# A helical minibinder against a Chitinophaga protein

The target is a late embryogenesis abundant protein from Chitinophaga, possibly a single domain of it.

Target sequence: MKVCEGTFRMTILAIAAAIALSSCSFFKTPEARLPGKLAIKVFNITPQRPALRVTGVYYNPNNYGFTFTGGELDLRLDTFYLGHVKLDTVMNIPAHATFTVPVIVEPDFAKLGNSGINMADSVQVSFSGTMAGKVGWFSKKIDIKYQGKHFLDISF

The site spans a strand and loop at Val42 to Pro50, a short helix and loop at Phe109 to Ala120, and the chain's end, Phe151 to Phe156. The binder, where every change is made, has 86 residues and faces this site with two helices.

Starting binder: RRRRRIRRVMRKARREMRRFMRRMRRAIREQYAEYLAAVENADDDGGGGGARARRLKEELIQTIDNKVQMQPLRYRFMMIKVARAA

Predicted starting complex, target first:
Amino acid sequence: MKVCEGTFRMTILAIAAAIALSSCSFFKTPEARLPGKLAIKVFNITPQRPALRVTGVYYNPNNYGFTFTGGELDLRLDTFYLGHVKLDTVMNIPAHATFTVPVIVEPDFAKLGNSGINMADSVQVSFSGTMAGKVGWFSKKIDIKYQGKHFLDISF
Amino acid sequence: RRRRRIRRVMRKARREMRRFMRRMRRAIREQYAEYLAAVENADDDGGGGGARARRLKEELIQTIDNKVQMQPLRYRFMMIKVARAA
């Protein structure tokens, strides 16, 4: 029994590692589930640092959960570059669950105000970059690219 | 019925903007008071307070610049809400 338990544990660990490696090969990228009306909050991080909070909604299509550990994104409205964002939030994301990622960007508000963007109609919202996550002891970065038409719901 | 919806949206937008602008005005008043106190203390401290006074002046200017930059966007954001209610 003791010898069999030792061998059994080593075999189980090897099988678990093989399963984990195979699961990494089939990892499905989270899907953007942004509503047609995209909420954007204008606020001040400090009185000197105005910003936008854009909340993304995503879906984990995998049969297993993962831990979101951060990422980097570049955001655009039509052709206007809003900025580059680093994400430090750590979240546990269950299997087959929707989750939200708040993104804070500090655009040039003077240039944004003088842009030719027609915000009364839908606007092409674009973001691209990487998201980082963990499944058990494995870490992975995935490329993210999104484009979609949205009405901007701006609040203060 | 459309007119009622537009009035409701306008009131909400005005409240949001007033709260935002009040916060900005309060921050400017507070930072100005801190700046003036730092200037007085710089005279007492023989120069060490001068660096603090300069930093607070820069922060105050940046807060005022932020408030100025938001003025054009204020009207655009309100017009967006009105256009969507129509």
């Amino acid at each position: 029994m003791k010898v069999c338990e030792g061998t059994f544990r080593m075999t189980i660990l090897a099988i678990a590692a093989a399963i984990a490696l195979s699961s990494c090969s089939f990892f499905k990228t989270p899907e953007a589930r942004l509503p047609g009306k995209l909420a954007i909050k204008v606020f001040n991080i400090t009185p000197q640092r105005p910003a936008l909070r854009v909340t993304g909604v995503y879906y984990n299509p995998n049969n297993y959960g993962f831990t979101f550990t951060g990422g980097e994104l570049d955001l655009r409205l039509d052709t206007f570059y809003l900025g580059h964002v680093k994400l430090d939030t750590v979240m546990n994301i269950p299997a087959h669950a929707t989750f939200t990622v708040p993104v804070i960007v500090e655009p040039d508000f003077a240039k944004l105000g003088n842009s030719g963007i027609n915000m009364a109609d839908s606007v092409q919202v674009s973001f691209s970059g990487t998201m980082a996550g963990k499944v058990g002891w494995f870490s992975k970065k995935i490329d993210i690219k999104y484009q979609g038409k949205h009405f901007l719901d701006i609040s203060f | 019925r459309r007119r009622r919806r537009i009035r409701r949206v306008m009131r909400k937008a005005r409240r949001e903007m007033r709260r935002f602008m009040r916060r900005m005005r309060r921050a400017i008043r507070e930072q100005y008071a801190e700046y003036l106190a730092a200037v007085e203390n710089a005279d007492d401290d023989g120069g060490g307070g001068g660096a603090r006074a300069r930093r607070l002046k820069e922060e105050l200017i940046q807060t005022i610049d932020n408030k100025v930059q938001m003025q054009p966007l204020r009207y655009r954001f309100m017009m967006i809400k009105v256009a969507r209610a129509a």

All structures and binding effects here are computed, not measured, and may be mistaken.

## The edges of the site

Round 1 puts tyrosine in place of Phe20, isoleucine in place of Gln69 and phenylalanine in place of Arg84. Together they push predicted binding sharply downward, so the starting design remains the current lead. Phe20 ordinarily lies against target Val42, Asn44 and Phe156, and Gln69 against Ala110. Arg84 hydrogen-bonds to the target backbone at Met119 and Leu152, which a phenyl ring cannot do. The variant has no reliable placement, leaving the cause uncertain.

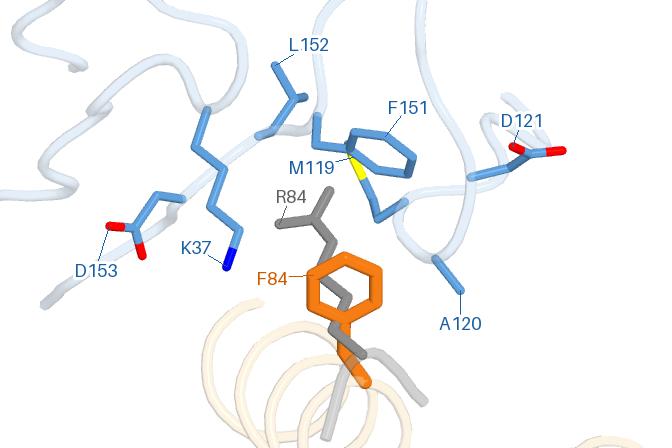
Phenylalanine in place of Arg84 near target Met119, Phe151 and Leu152, with the old side chain gray, the new one orange and target residues blue. The close-ups each come from a single predicted structure, whose polar contacts are dashed; the discussion ignores those that don't recur across predictions.

Once round 2 introduces tyrosine in place of Glu16 and leucine in place of Ala83, the predicted interaction weakens greatly. Glu16 only grazes target Ser155 and Phe156, as Ala83 does Ala120. Larger side chains may not fit here, but without a dependable model the contacts cannot say.

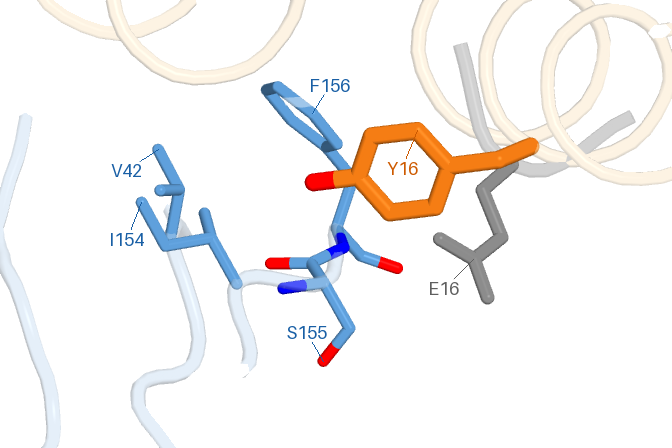
Tyrosine in place of Glu16, overlaid on the earlier pose near target Ser155 and Phe156.

The round 3 variant, with arginine in place of Gln31 and glutamate in place of Asn66, is predicted to bind far worse. Its position on the target is unresolved. Gln31 merely brushes target Pro47 and Gln48, whereas Asn66 hydrogen-bonds to Asn44 and the Pro47 backbone. Glutamate cannot donate a hydrogen bond to a backbone carbonyl, making it the likelier culprit.

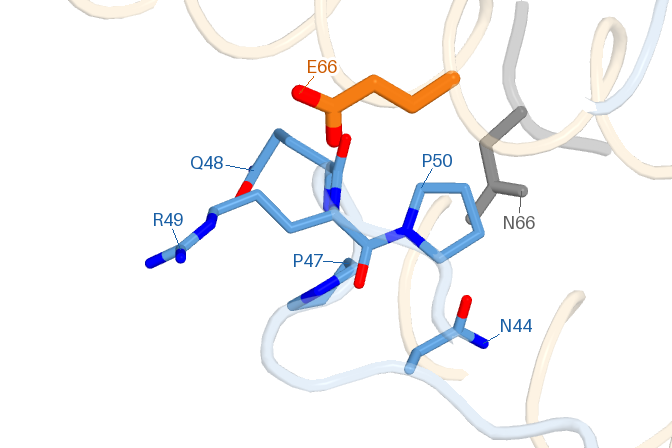
Glutamate in place of Asn66, overlaid on the earlier pose near target Asn44, Pro47 and Pro50.

## The hydrophobic centre and the neighbouring loop

Round 4 brings threonine in place of Ala13, phenylalanine in place of Leu73 and aspartate in place of Lys81. Predicted binding is much tighter, and this becomes the current lead. Phe73 keeps leucine's contacts with target Phe109, Leu112 and Gly113 and also reaches Val42 and Phe156, plausibly filling the hydrophobic patch better.

Asp81 gives up lysine's salt bridge to target Asp153 and its hydrogen bond to the Ile154 backbone. Thr13 now bonds to that backbone and touches Phe156, where alanine had no steady contact. Binder Glu16 also gains a bond to the Phe156 backbone. The three changes share the credit.

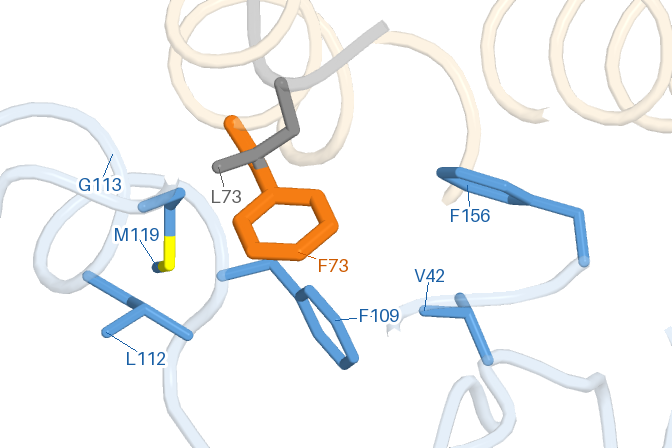
Phenylalanine in place of Leu73 among target Val42, Phe109, Leu112 and Phe156.

Once round 5 puts glycine in place of Ala27 and lysine in place of Arg76, expected affinity is far lower. Gly27 gains a backbone hydrogen bond to target Gln48. Lys76 extends arginine's contact with Gly113 to Ile117 and Met119, and bonds to the Ser115 and Ile117 backbone. However, binder Thr13 and Glu16 lose their hydrogen bonds to the target's final strand and tip. Glycine tends to destabilize helices and may unsettle the first one.

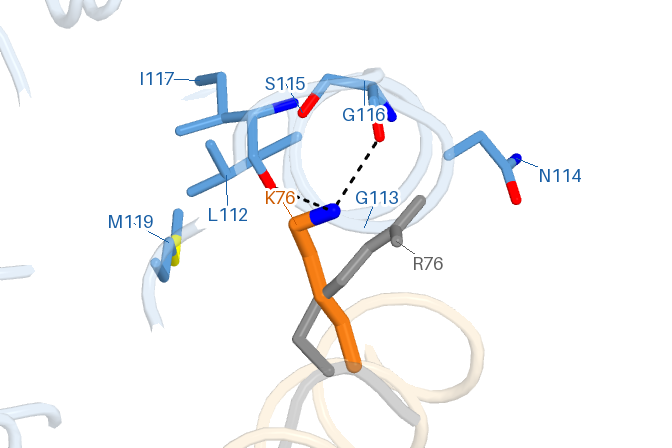
Lysine in place of Arg76 beside target Gly113, Ser115, Ile117 and Met119.

In round 6, with lysine in place of Arg76 and valine in place of Ile80, predicted binding improves, giving a new current lead. Lys76 makes the same loop contacts as in round 5, its amine well suited to backbone carbonyls. Val80 touches target Ala120 just as isoleucine does, and binder Thr13 adds packing against Ile154. This points to Gly27 as the previous round's problem, though neither change here is tested alone.

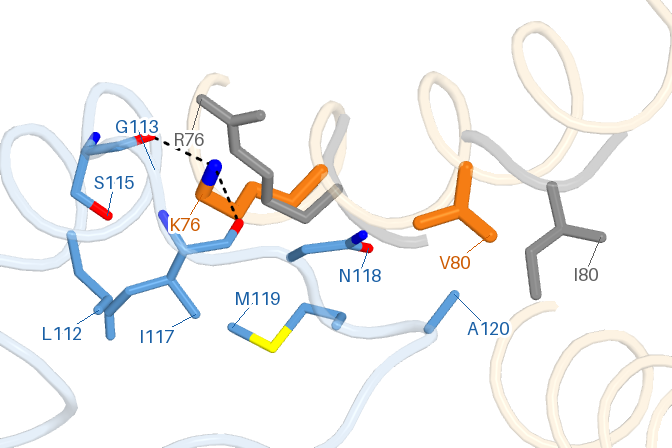
Lysine in place of Arg76 and valine in place of Ile80 along target Gly113 to Ala120.

## From the Pro47 loop to the terminal strand

Round 7 has alanine in place of Glu40, serine in place of Thr63 and isoleucine in place of Arg74. The set drives predicted binding steeply downward. Binder position 40 stays clear of the target, and Ile74 gains contact with target Phe156. Ser63 still touches Pro47 but lacks threonine's hydrogen bond to Gln48, while binder Thr13 lets go of Ile154. These losses may outweigh the added packing.

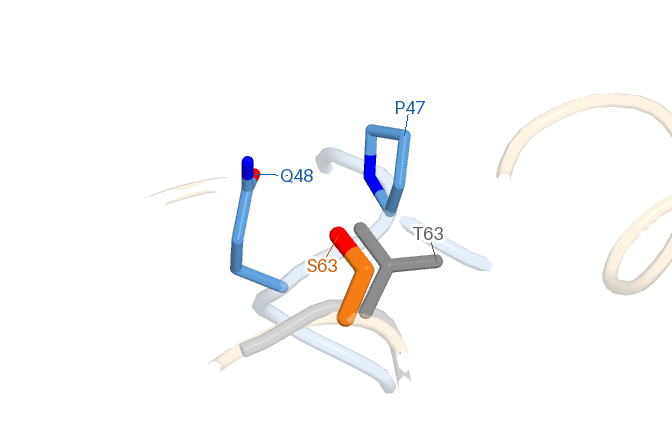
Serine in place of Thr63 beside target Pro47 and Gln48.

Once round 8 introduces aspartate in place of both Glu59 and Gln69, plus methionine in place of Phe77, the modelled interaction weakens. The aspartates keep the backbone bonds to target Gln48 and Ala110 and add packing there. Met77 retains Ile154 and Phe156 but misses Met119, and binder Thr13 loses its hold. A flexible chain may bridge these target residues less well than a broad ring.

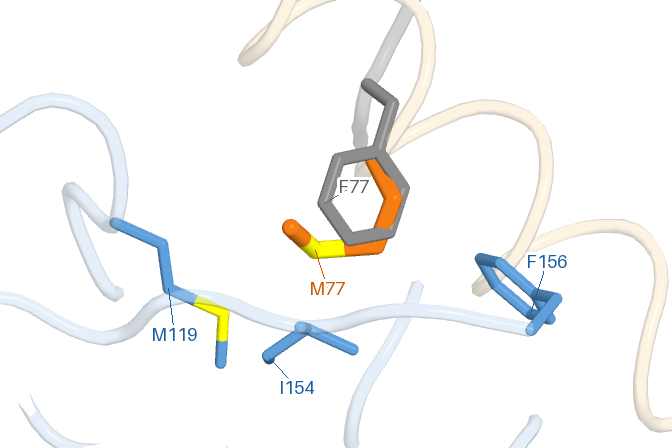
Methionine in place of Phe77 near target Met119, Ile154 and Phe156.

The round 9 variant, carrying serine in place of Thr63, threonine in place of Met70 and isoleucine in place of Met78, is expected to bind far worse. No convincing complex emerges. In the current lead, Thr63 holds target Pro47 and Gln48, Met70 rests on Phe109, and Met78 has no steady partner, so suspicion falls on the first two changes.

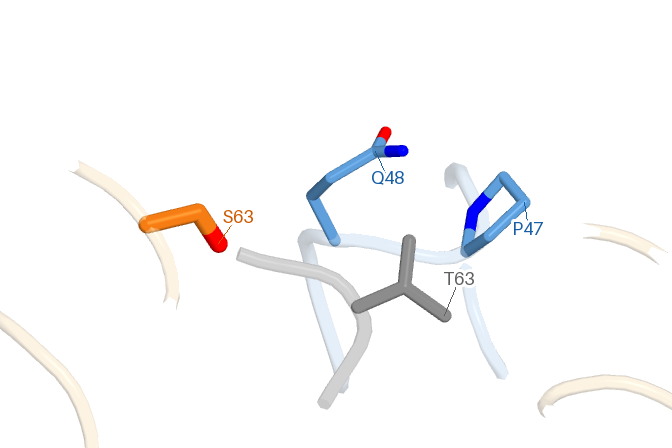
Serine in place of Thr63, overlaid on the earlier pose beside target Pro47 and Gln48.

Round 10 tries aspartate in place of Gln69 and lysine in place of Asp81. Predicted binding is looser than the current lead's. Asp69 keeps the backbone bond to target Ala110 and adds packing. Lys81 recovers its salt bridge to Asp153 and its bond to the Ile154 backbone, yet binder Thr13 loses its contacts. Lys81 and Thr13 may compete for this strand, although Thr13 also detaches in round 8, which shares Asp69.

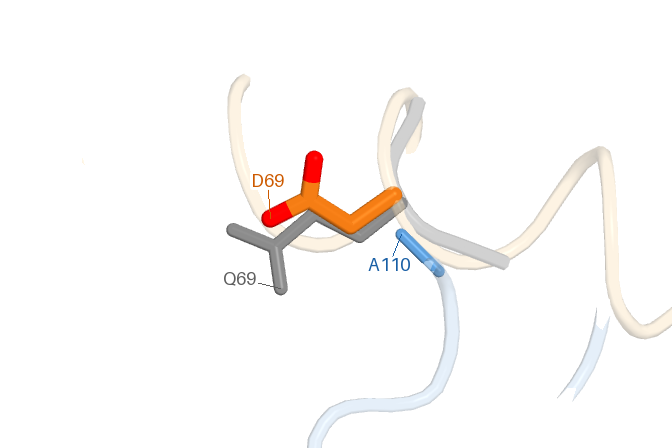
Aspartate in place of Gln69 next to target Ala110.

## Around Phe109 and Phe156

Once round 11 puts lysine in place of Met70, tryptophan in place of Phe77 and histidine in place of Arg84, predicted affinity is much lower. The binder finds no settled position. Lysine would bring charge against target Phe109, and tryptophan might crowd Met119, Ile154 and Phe156. Arg84 by now only skims Ala120, so its replacement probably matters less.

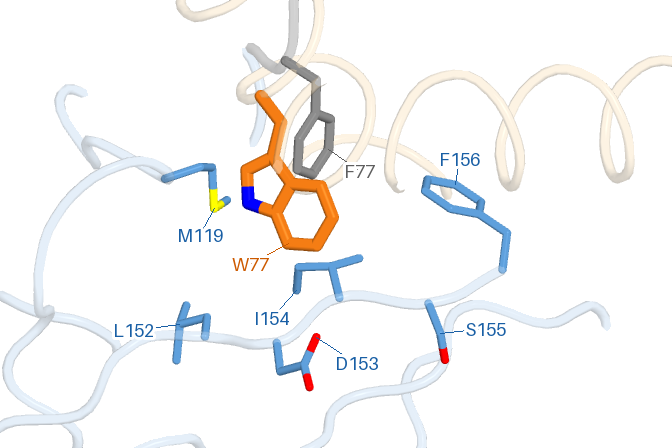
Tryptophan in place of Phe77, overlaid on the earlier pose near target Met119, Ile154 and Phe156.

In round 12, with alanine in place of Thr13, lysine in place of Met17 and leucine in place of Phe73, computed binding deteriorates severely. All three original residues touch target Phe156. The new arrangement is uncertain, but undoing two round 4 changes while placing a charge beside that ring plausibly strips away its hydrophobic cover.

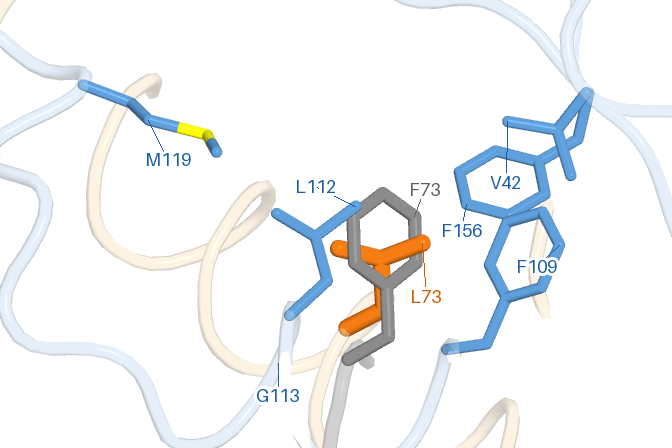
Leucine in place of Phe73 among target Val42, Phe109, Leu112 and Phe156.

Round 13 uses tryptophan in place of both Met17 and Asn66, and methionine in place of Phe20. This sends predicted binding far downward, with no trustworthy docking. Met17 and Phe20 ordinarily cover target Phe156, while Asn66 sits against Asn44, Pro47 and Pro50. Tryptophan may be too bulky to preserve that compact polar fit.

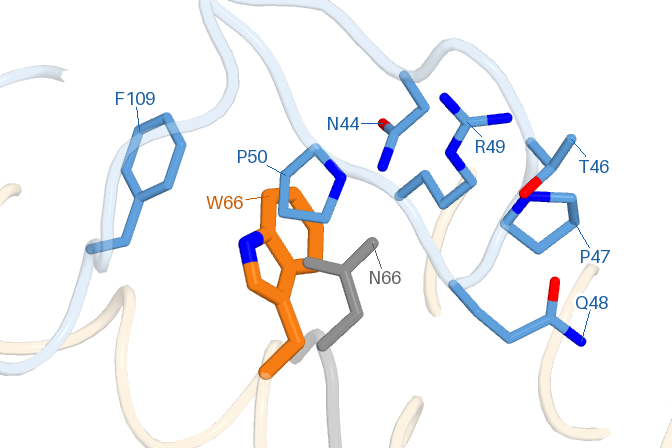
Tryptophan in place of Asn66 near target Asn44, Pro47 and Pro50.

Once round 14 introduces serine in place of Thr63 and threonine in place of Met70, the predicted interaction weakens drastically. The placement is again unclear, so round 9's loss does not require Ile78. Since Ser63 still permits a defined complex in round 7, Thr70 looks more disruptive, perhaps being too short and polar for target Phe109.

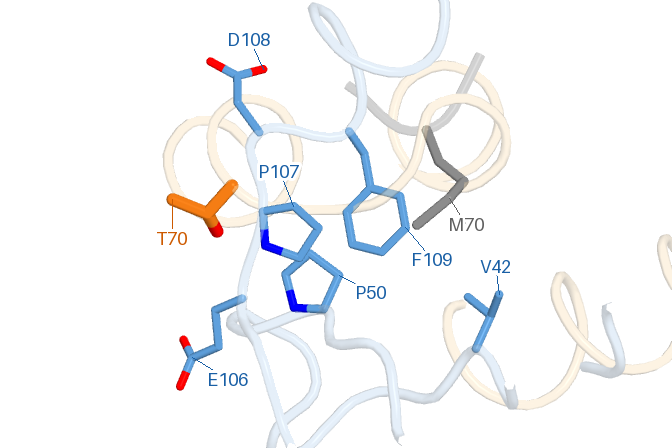
Threonine in place of Met70, overlaid on the earlier pose near target Val42, Pro50 and Phe109.

The round 15 variant, with serine in place of Thr63 and methionine in place of Phe77, is predicted to bind worse. Earlier losses recur: Ser63 lacks the bond to target Gln48, Met77 misses Met119, and binder Thr13 disengages. Both smaller side chains seem to offer an incomplete fit, though their effects cannot be separated.

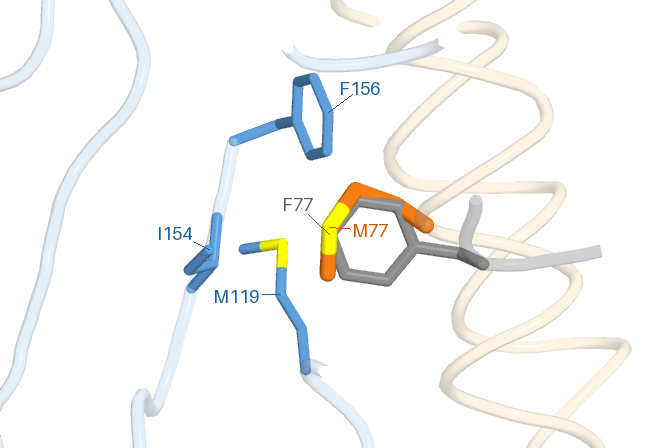
Methionine in place of Phe77 facing target Met119, Ile154 and Phe156.

## The target's short helix and Asn44

Round 16 tests arginine in place of Ile6 and valine in place of Pro72. Predicted binding is far looser, and the complex is poorly defined. Ile6 hardly meets target Ala120, while Pro72 lies against Ala110 and Gly113. Proline may shape the binder's helix usefully, but the contacts do not explain the drop.

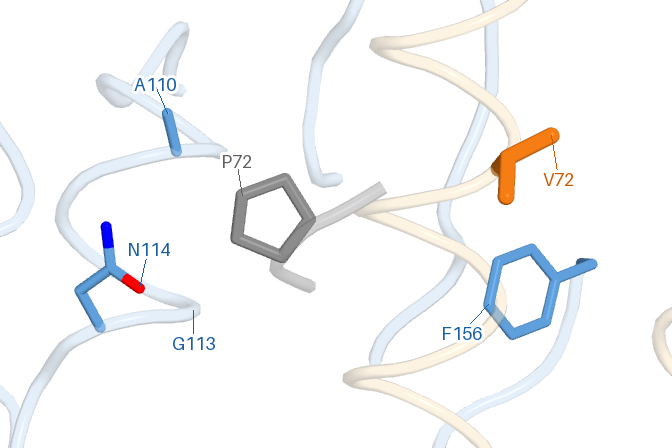
Valine in place of Pro72, overlaid on the earlier pose near target Ala110 and Gly113.

Once round 17 puts tyrosine in place of Phe20 and glutamine in place of Met24, expected affinity is lower. Tyr20 gains a hydrogen bond to target Asn44 and keeps Phe156 but loses Phe43, while binder position 24 still only brushes Asn44. Farther away, binder Lys76 and Val80 lose packing on target Ile117 and Ala120. The new bond apparently does not repay these losses.

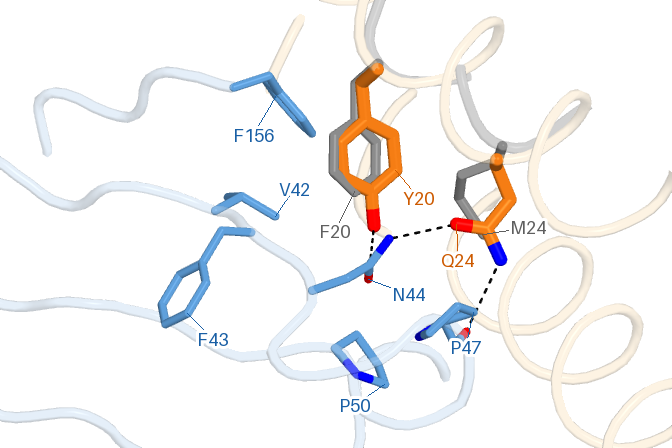
Tyrosine in place of Phe20 and glutamine in place of Met24 near target Phe43, Asn44 and Phe156.

## What this target wants

The best design comes from round 6 and carries Thr13, Phe73, Lys76, Val80 and Asp81. It is predicted to bind far better than the start, with a confidently modelled interface.

Final binder: RRRRRIRRVMRKTRREMRRFMRRMRRAIREQYAEYLAAVENADDDGGGGGARARRLKEELIQTIDNKVQMQPFRYKFMMVDVARAA

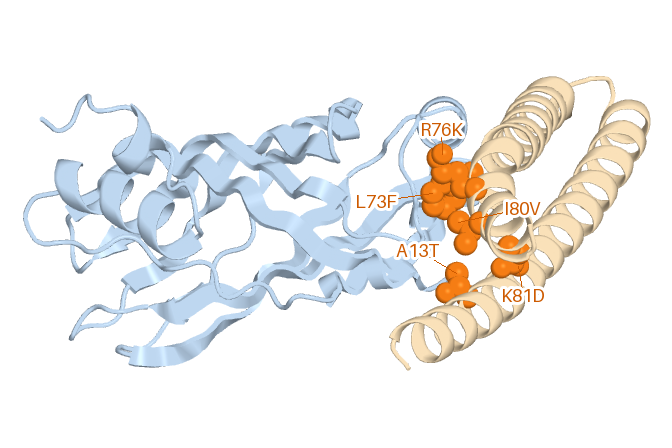
The final complex, with the target pale blue, the binder pale orange and side chains that differ from the start as orange spheres.

The predictions favor a hydrophobic centre: binder Met17, Phe20, Phe73 and Phe77 around target Phe156, with Met70 and Phe73 on Phe109. Around it, they favor compact polar side chains, with binder Thr13 bonding to the target's Ile154 backbone, Thr63 to Gln48, and Asn66 to Asn44 and the Pro47 backbone. Binder Lys76 suits the target's loop backbone, alongside a small hydrophobic residue at 80.

They disfavor designs with charged or short polar residues in the centre, tryptophan at binder positions 17, 66 or 77, glycine at 27, or valine for Pro72. Because changes always come in groups, these preferences are inferences. Above all, the predictions favor keeping binder Thr13 on the target's terminal strand: every variant that loses this hydrogen bond fares worse, whatever contacts it gains.